Q: What is the target, and where does the binder sit on it?

A: It is a bacterial protein-tyrosine-phosphatase. The site consists mostly of loops, with aromatic side chains and exposed backbone flanked by charged residues. All structures and outcomes here are computed predictions, plausible but not measured.

Q: The target sequence is: MEDSASIRILLVCMGNICRSPTAEGVLRERLRQAGLQGVVETDSAGTHDYHIGKAPDPRAQDAASQRGIDISDLRARQVERSDFDEFDLILAMDQDNFDLLRADCPPKHADKLGMFLDYAAQRREREVPDPYFGGRQGFELVYDLIEEASEGLVDDLKQRLGRSRS

The starting design, a 69-residue minibinder, is: SMTKAELIAELRRRSTNNGVEPFYLPDIIADFRQMTKRELQFFLEELIRYARREQRRRKRLGLPPLPNQ

Predicted structure:
């Protein structure tokens, strides 16, 4: 059994119905395009339990499907304590998400936590804003931010995986 | 203090004013009906916070304000 090459990434927002499932879907497709499917695994979760078991928000699904990304198979779950052991990288959409993760994270795993949008180095934004409370333009902005961060993250993963092989 | 029905009505009104399209409102309201009063109050507070941040952004950029705030 060769499990040592696998990198597991968890994407986290509040409810796991808008931002983090979109990020999971976009990152999954970018990893596939980069030939990293099966080497890097992705999942998503929420900091809160309001939407457990639900499919992604229809507005998030519409924004993704217009760009060829199908997230309709994803279901909301809440972050569990075991996630801090199981995942190698745990990326928050906004600072509120990050603060809640940090409060629950065992100190030995603190270096796994980060901000997703840090991987979109050319963006001034530091957070993926919660689009739930607004209209379509918010969902389009969220998708664009997620796409840019996913591209940067895939570039970083290629460097990590290339370095470990050399 | 507001009843659950009053909270849902206020959440619907504020979501509309924030630009949530009518096509999506039934699904969102159905979610609210499954929540407790405490959860609905939390979401109302989050909606109000969103609207305040958006109003400040619009004022800074010289854009029209959100309606009925």
């Amino acid at each position: 059994m060769e499990d040592s090459a696998s990198i597991r990434i968890l994407l986290v927002c509040m409810g796991n119905i808008c931002r983090s499932p979109t990020a999971e879907g976009v990152l999954r497709e970018r990893l596939r395009q980069a030939g990293l499917q099966g080497v890097v695994e992705t999942d998503s979760a929420g900091t809160h339990d309001y939407h457990i078991g639900k499919a992604p928000d229809p507005r998030a699904q519409d924004a993704a499907s217009q760009r060829g990304i199908d997230i309709s198979d994803l279901r909301a779950r809440q972050v569990e304590r075991s996630d801090f052991d199981e995942f190698d990288l745990i990326l928050a959409m906004d600072q509120d998400n990050f603060d809640l993760l940090r409060a629950d994270c065992p100190p030995k795993h603190a270096d796994k936590l980060g901000m997703f949008l840090d991987y979109a180095a050319q963006r001034r934004e530091r957070e993926v804003p919660d689009p739930y409370f607004g209209g379509r333009q918010g969902f389009e902005l969220v998708y664009d931010l997620i796409e840019e961060a996913s591209e940067g993250l895939v570039d970083d993963l290629k460097q990590r995986l290339g370095r470990s092989r050399s | 203090s507001m009843t659950k029905a009053e909270l849902i009505a206020e959440l619907r009104r504020r979501s509309t004013n924030n630009g949530v399209e009518p096509f999506y409102l039934p699904d969102i309201i159905a979610d609210f009906r499954q929540m407790t009063k405490r959860e609905l109050q939390f979401f109302l507070e989050e909606l109000i916070r969103y609207a305040r941040r958006e109003q400040r952004r619009r004022k800074r950029l010289g854009l029209p304000p959100l309606p009925n705030q």

How do they meet?

A: The binder's third helix lies against target Met14, Tyr50 and Phe133. Its second helix reaches target Lys54, Pro58, Arg59, Asp62 and Tyr132, and the loop before that helix follows target Phe133 to Arg136. Each trial is compared with the working design, the best variant so far.

Q: What happens in the first trial, Gly19Tyr with Glu46Lys?

A: The pair scores below the start and is dropped. In the third helix, Lys46 trades packing on target Phe133 for a salt bridge to Asp130, but approaches the target's positive Arg19. Tyr19, in the loop, only grazes the target. Hydrogen bonds also rearrange, with binder Glu21 and Tyr24 losing theirs. Neither change can be blamed alone.

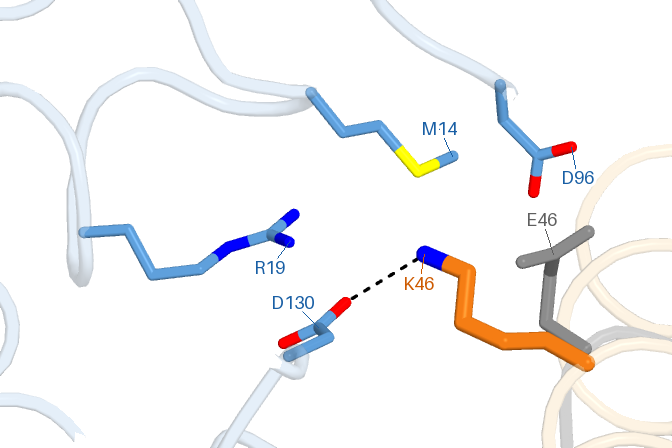
Glu46Lys near target Arg19 and Asp130, with the old side chain gray, the new one orange and target residues blue. Here and below, any dashes link polar atoms that lie close in one sampled model; only those that persist from model to model count as bonds in the text.

Q: What about Glu21Gly?

A: It is predicted to bind far more weakly. Glu21, in the loop, rests on target Gly135 and Arg136 and hydrogen-bonds to the Arg136 backbone. With glycine, no reliable pose emerges, perhaps because that anchor is gone and the loop is more flexible.

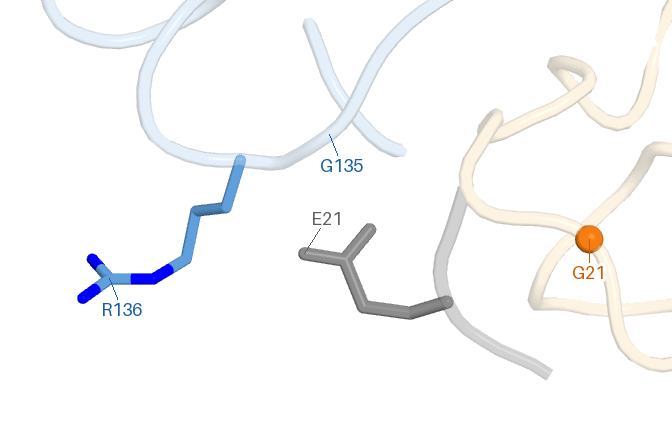
Glu21Gly beside target Gly135 and Arg136.

Q: And Glu21Trp together with Tyr24Val?

A: They score far below the working design. Besides Glu21, this removes a second-helix tyrosine that lies against target Pro58 and Arg59 and hydrogen-bonds to Asp62. The variant cannot be placed with confidence, so its contacts are unknown.

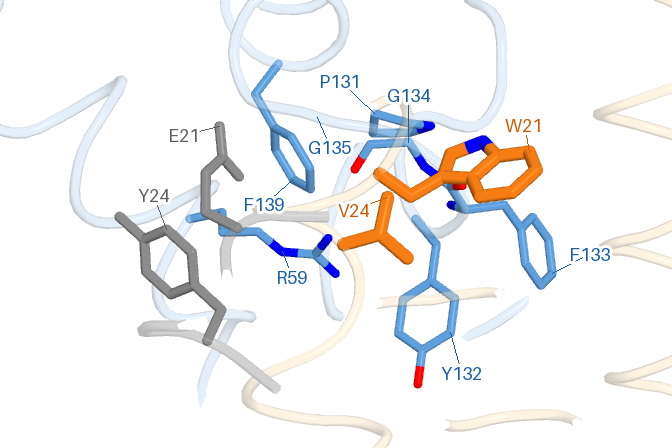
Glu21Trp and Tyr24Val near target Arg59, Tyr132 and Gly135.

Q: How does Asp27Gly fare?

A: It is predicted to be advantageous and joins the working design. Asp27, in the second helix, only brushes target Pro58, and glycine makes no lasting contact. The contacts don't explain the gain.

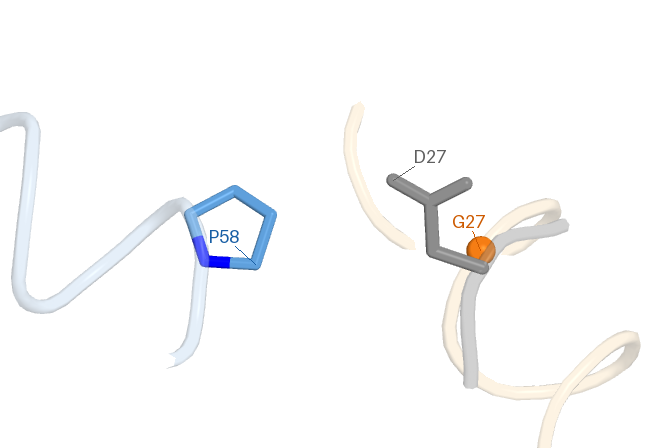
Asp27Gly beside target Pro58.

Q: What does Tyr24Lys do?

A: The modelled interaction gets much weaker. In the working design, Tyr24 touches target Pro58, Arg59 and Arg136 while bonding to Asp62. Lysine could in principle pair with that aspartate, but no dependable pose results. It lacks the flat ring and may be repelled by the arginines.

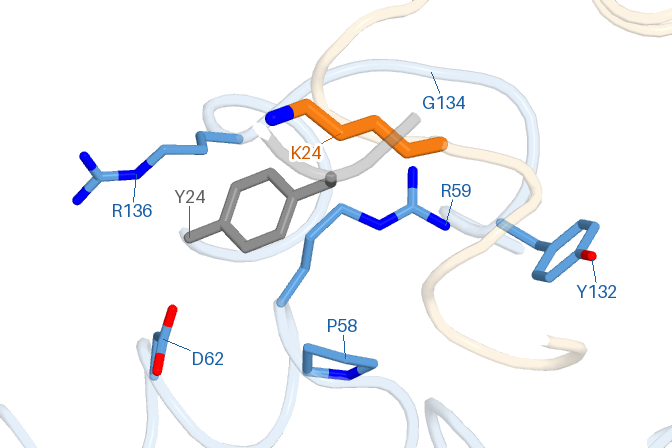
Tyr24Lys among target Pro58, Arg59, Asp62 and Arg136.

Q: And Glu46Phe?

A: It is predicted to bind much worse. The ring keeps the contact with target Phe133 and adds Asp130, but the pose shifts and binder Glu21 loses its hold on target Gly135 and Arg136. Extra local packing seems to come at the expense of the loop.

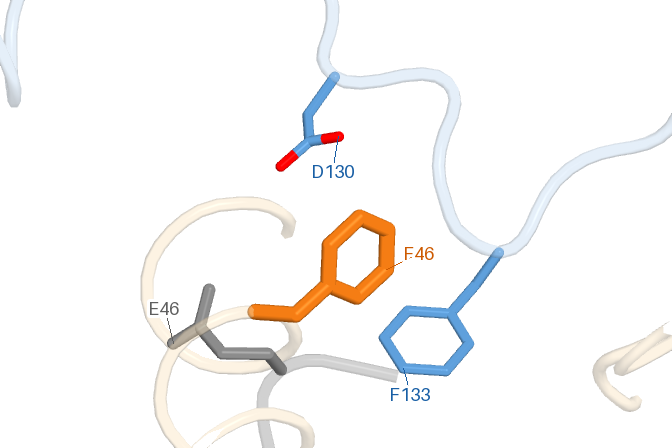
Glu46Phe beside target Asp130 and Phe133.

Q: What comes of Glu21Pro?

A: It is predicted to be highly damaging. Proline merely skims target Gly135, with neither the packing nor the backbone hydrogen bond at Arg136. Since flexible glycine and rigid proline both score poorly, the missing glutamate side chain is the likelier cause.

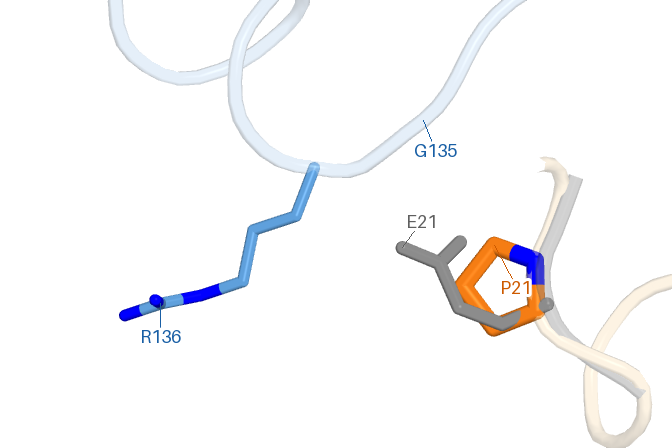
Glu21Pro beside target Gly135 and Arg136.

Q: How about Ile28Leu with Arg53Leu?

A: This trial scores far below the working design. In the second helix, Ile28 leans on target Arg59, whereas Leu28 meets target Tyr132. Position 53, in the third helix, has no stable contact before or after. Altered branching or lost charge could matter, but the contacts don't settle it.

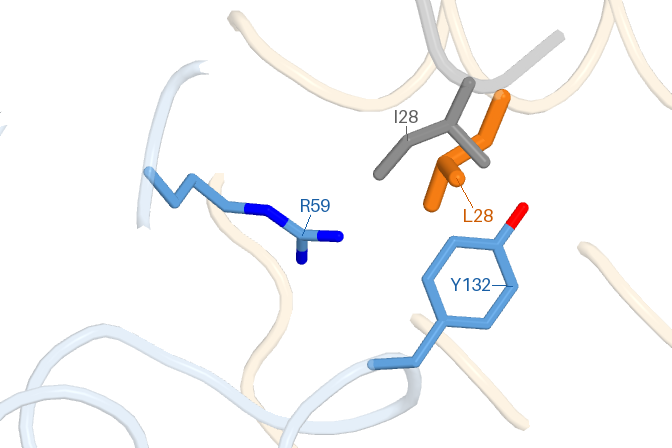
Ile28Leu near target Arg59 and Tyr132.

Q: What about Val20Trp with Asp31Gln?

A: The variant is predicted to bind far more weakly. Val20, in the loop, sits on target Gly134; tryptophan also reaches Arg59, Tyr132 and Phe133 and hydrogen-bonds to the target backbone. However, neutral Gln31 gives up the second helix's salt bridge to target Lys54, and binder Glu21 slips off target Gly135. Added contacts need not mean a better design, though either change could be responsible.

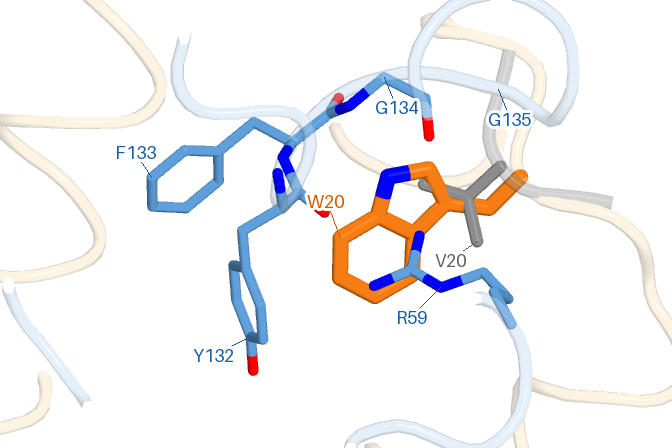
Val20Trp among target Arg59, Tyr132, Phe133 and Gly134.

Q: What does Tyr24Val do on its own?

A: It is predicted to bind much worse. Valine still touches target Arg59, but no longer reaches Pro58 or Arg136 and has no hydroxyl to offer Asp62. Other contacts reshuffle, with binder Glu21 leaving target Gly135. Taken with the lysine result, this suggests that position 24 needs tyrosine's broad ring, its hydroxyl, or both.

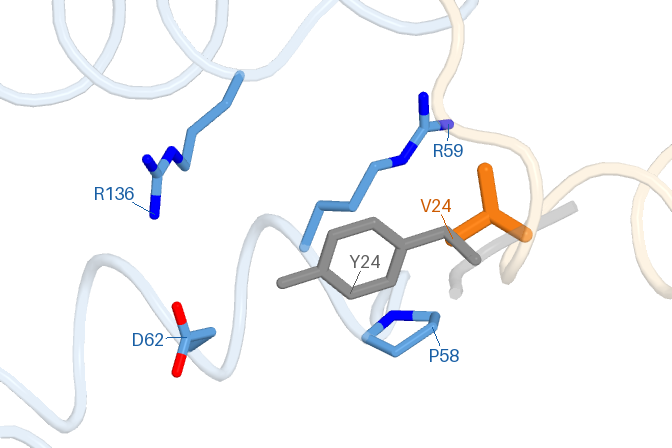
Tyr24Val among target Pro58, Arg59, Asp62 and Arg136.

Q: How do Val20Ala and Glu21Arg fare together?

A: They are predicted to be very damaging. The original pair covers target Gly134 to Arg136, while the variant finds no trustworthy placement. Alanine offers less packing surface, and arginine would bring a positive charge toward target Arg136. Their effects can't be separated, but the outcome fits the other replacements of Glu21.

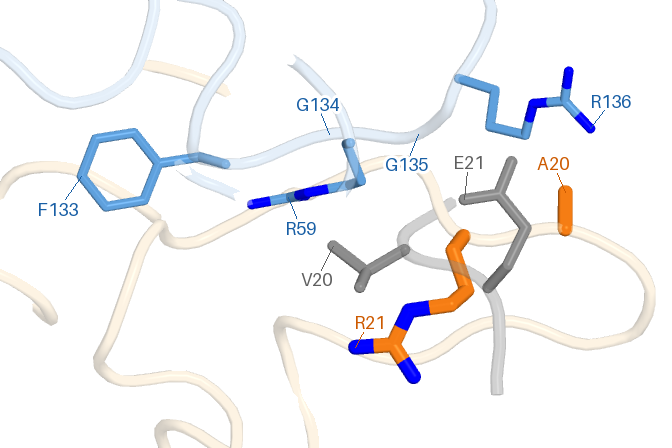
Val20Ala and Glu21Arg near target Gly134, Gly135 and Arg136.

Q: And Val20Phe with Asp31Glu?

A: The modelled interaction gets much weaker. Phe20 lies against target Arg59 and Phe133 instead of Gly134, while binder Asn18 and Glu21 lose their hydrogen bonds to the target backbone. Glu31 keeps the charge yet loses the bridge to target Lys54. Length may matter at 31 and bulk may disturb the loop at 20, but neither effect is isolated.

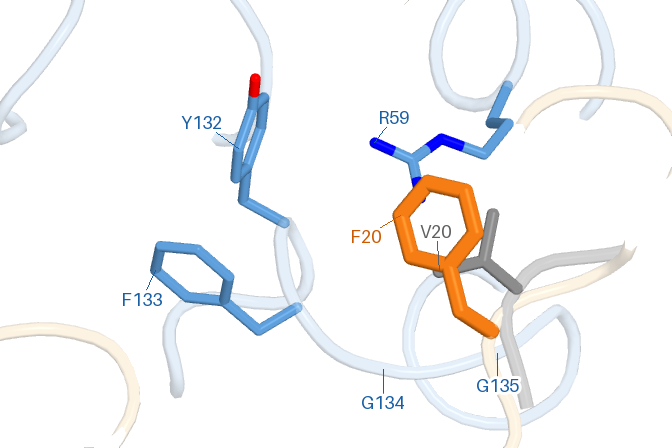
Val20Phe near target Arg59, Phe133 and Gly134.

Q: What happens with Asn18Val and Phe43Asp?

A: The pair scores far below the working design. Asn18, in the first helix, hydrogen-bonds to the backbone of target Phe133, and Phe43, in the third, nestles among target Tyr50, Tyr132 and Phe133. The variant's pose is uncertain. Valine's side chain cannot hydrogen-bond, and burying aspartate among aromatic rings is costly, so either could contribute.

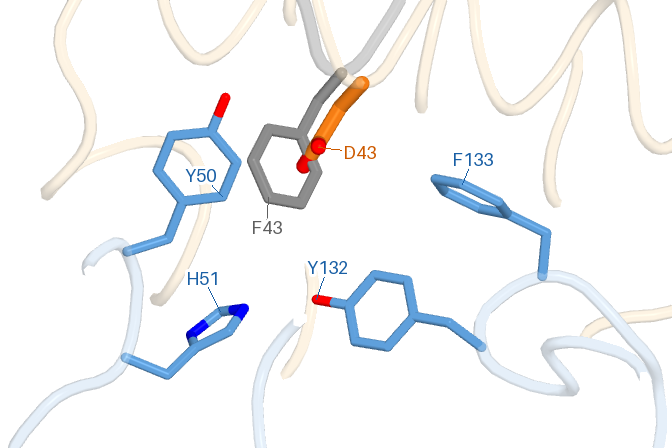
Phe43Asp among target Tyr50, Tyr132 and Phe133.

Q: What about Glu39Ala?

A: It is predicted to bind more tightly and is carried forward. Alanine keeps this third-helix position's contact with target Tyr50, and binder Phe42 picks up target His48. Removing a negative charge may help, since Glu39 lies near target Asp49 in the starting design, although that closeness is not seen just before this change.

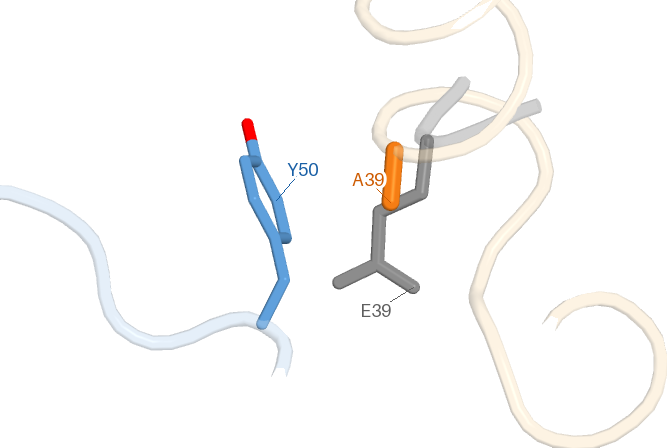
Glu39Ala beside target Tyr50.

Q: And Tyr50Glu, on the binder?

A: The modelled interaction gets weaker. This third-helix tyrosine covers target Phe133 and Gly134. Glutamate instead hydrogen-bonds to the backbone of target Asp130, but sits near the negative charges of that residue and target Asp94. Binder Glu21 also loses its hydrogen bond. Repulsion and lost packing probably outweigh the new bond.

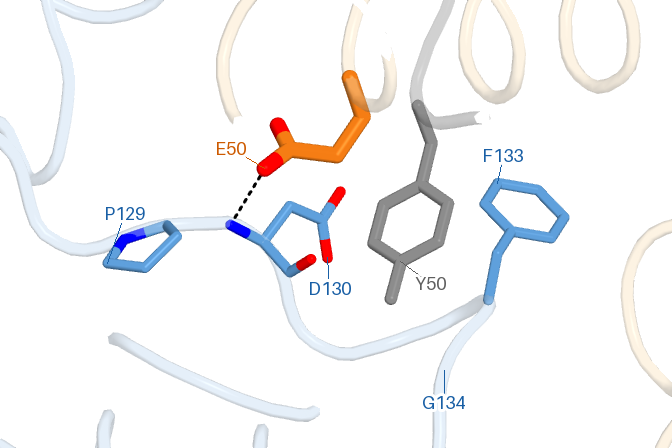
Binder Tyr50Glu near target Asp130, Phe133 and Gly134.

Q: What comes of Glu45Arg with Leu47Ala?

A: The variant is predicted to bind better, and both changes are kept. Both lie in the third helix, where position 45 makes no lasting target contact with either side chain. Ala47 still touches target Phe133, which binder Leu11, Val20 and Phe32 now also reach, while binder Phe43 leaves target Tyr132. The smaller side chain may let its neighbours close around Phe133, but the charge reversal could contribute too.

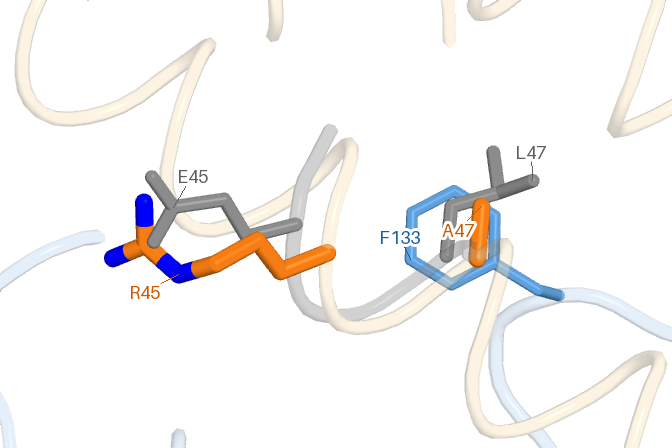
Leu47Ala and Glu45Arg, shown with target Phe133.

Q: Which design is best overall?

A: The one carrying Asp27Gly, Glu39Ala, Glu45Arg and Leu47Ala. It scores far above the start, and its interface is predicted with confidence.

Its sequence is: SMTKAELIAELRRRSTNNGVEPFYLPGIIADFRQMTKRALQFFLREAIRYARREQRRRKRLGLPPLPNQ

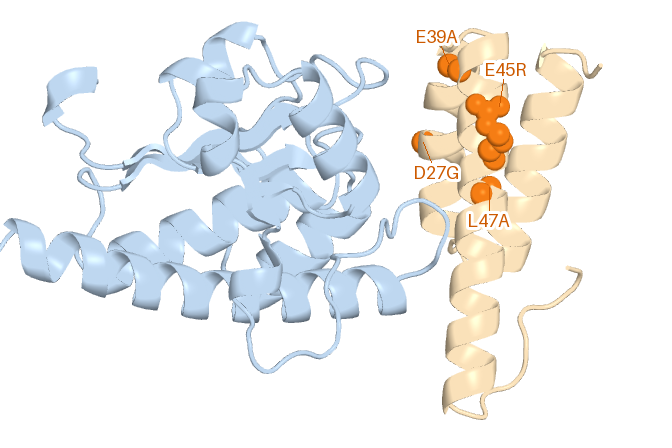
The whole final complex, with the target pale blue, the binder pale orange and the side chains that differ from the start as orange spheres.

Q: What does this target want from a binder?

A: The predictions favor a mostly nonpolar pocket around target Phe133, lined by binder Leu11, Val20, Phe32, Phe43, Tyr50 and a small Ala47, with binder Phe42 and Phe43 covering target Met14 and Tyr50. Around it they favor well-placed polar groups. The clearest are Glu21, bonding to the backbone of target Arg136, and Tyr24, lying on target Pro58 and Arg59 while bonding to Asp62. Asn18 on the target backbone and Asp31 opposite target Lys54 also look worth keeping, though that evidence comes from paired changes. At binder positions 27 and 39, small neutral residues score above acidic ones.

The predictions argue against replacing Glu21 or Tyr24, and against an acid at binder position 50 or phenylalanine at 46. Less certainly, they disfavor an acid at 43 and large rings at 20. New contacts appear to be a poor trade whenever they loosen Glu21's hold on the target loop.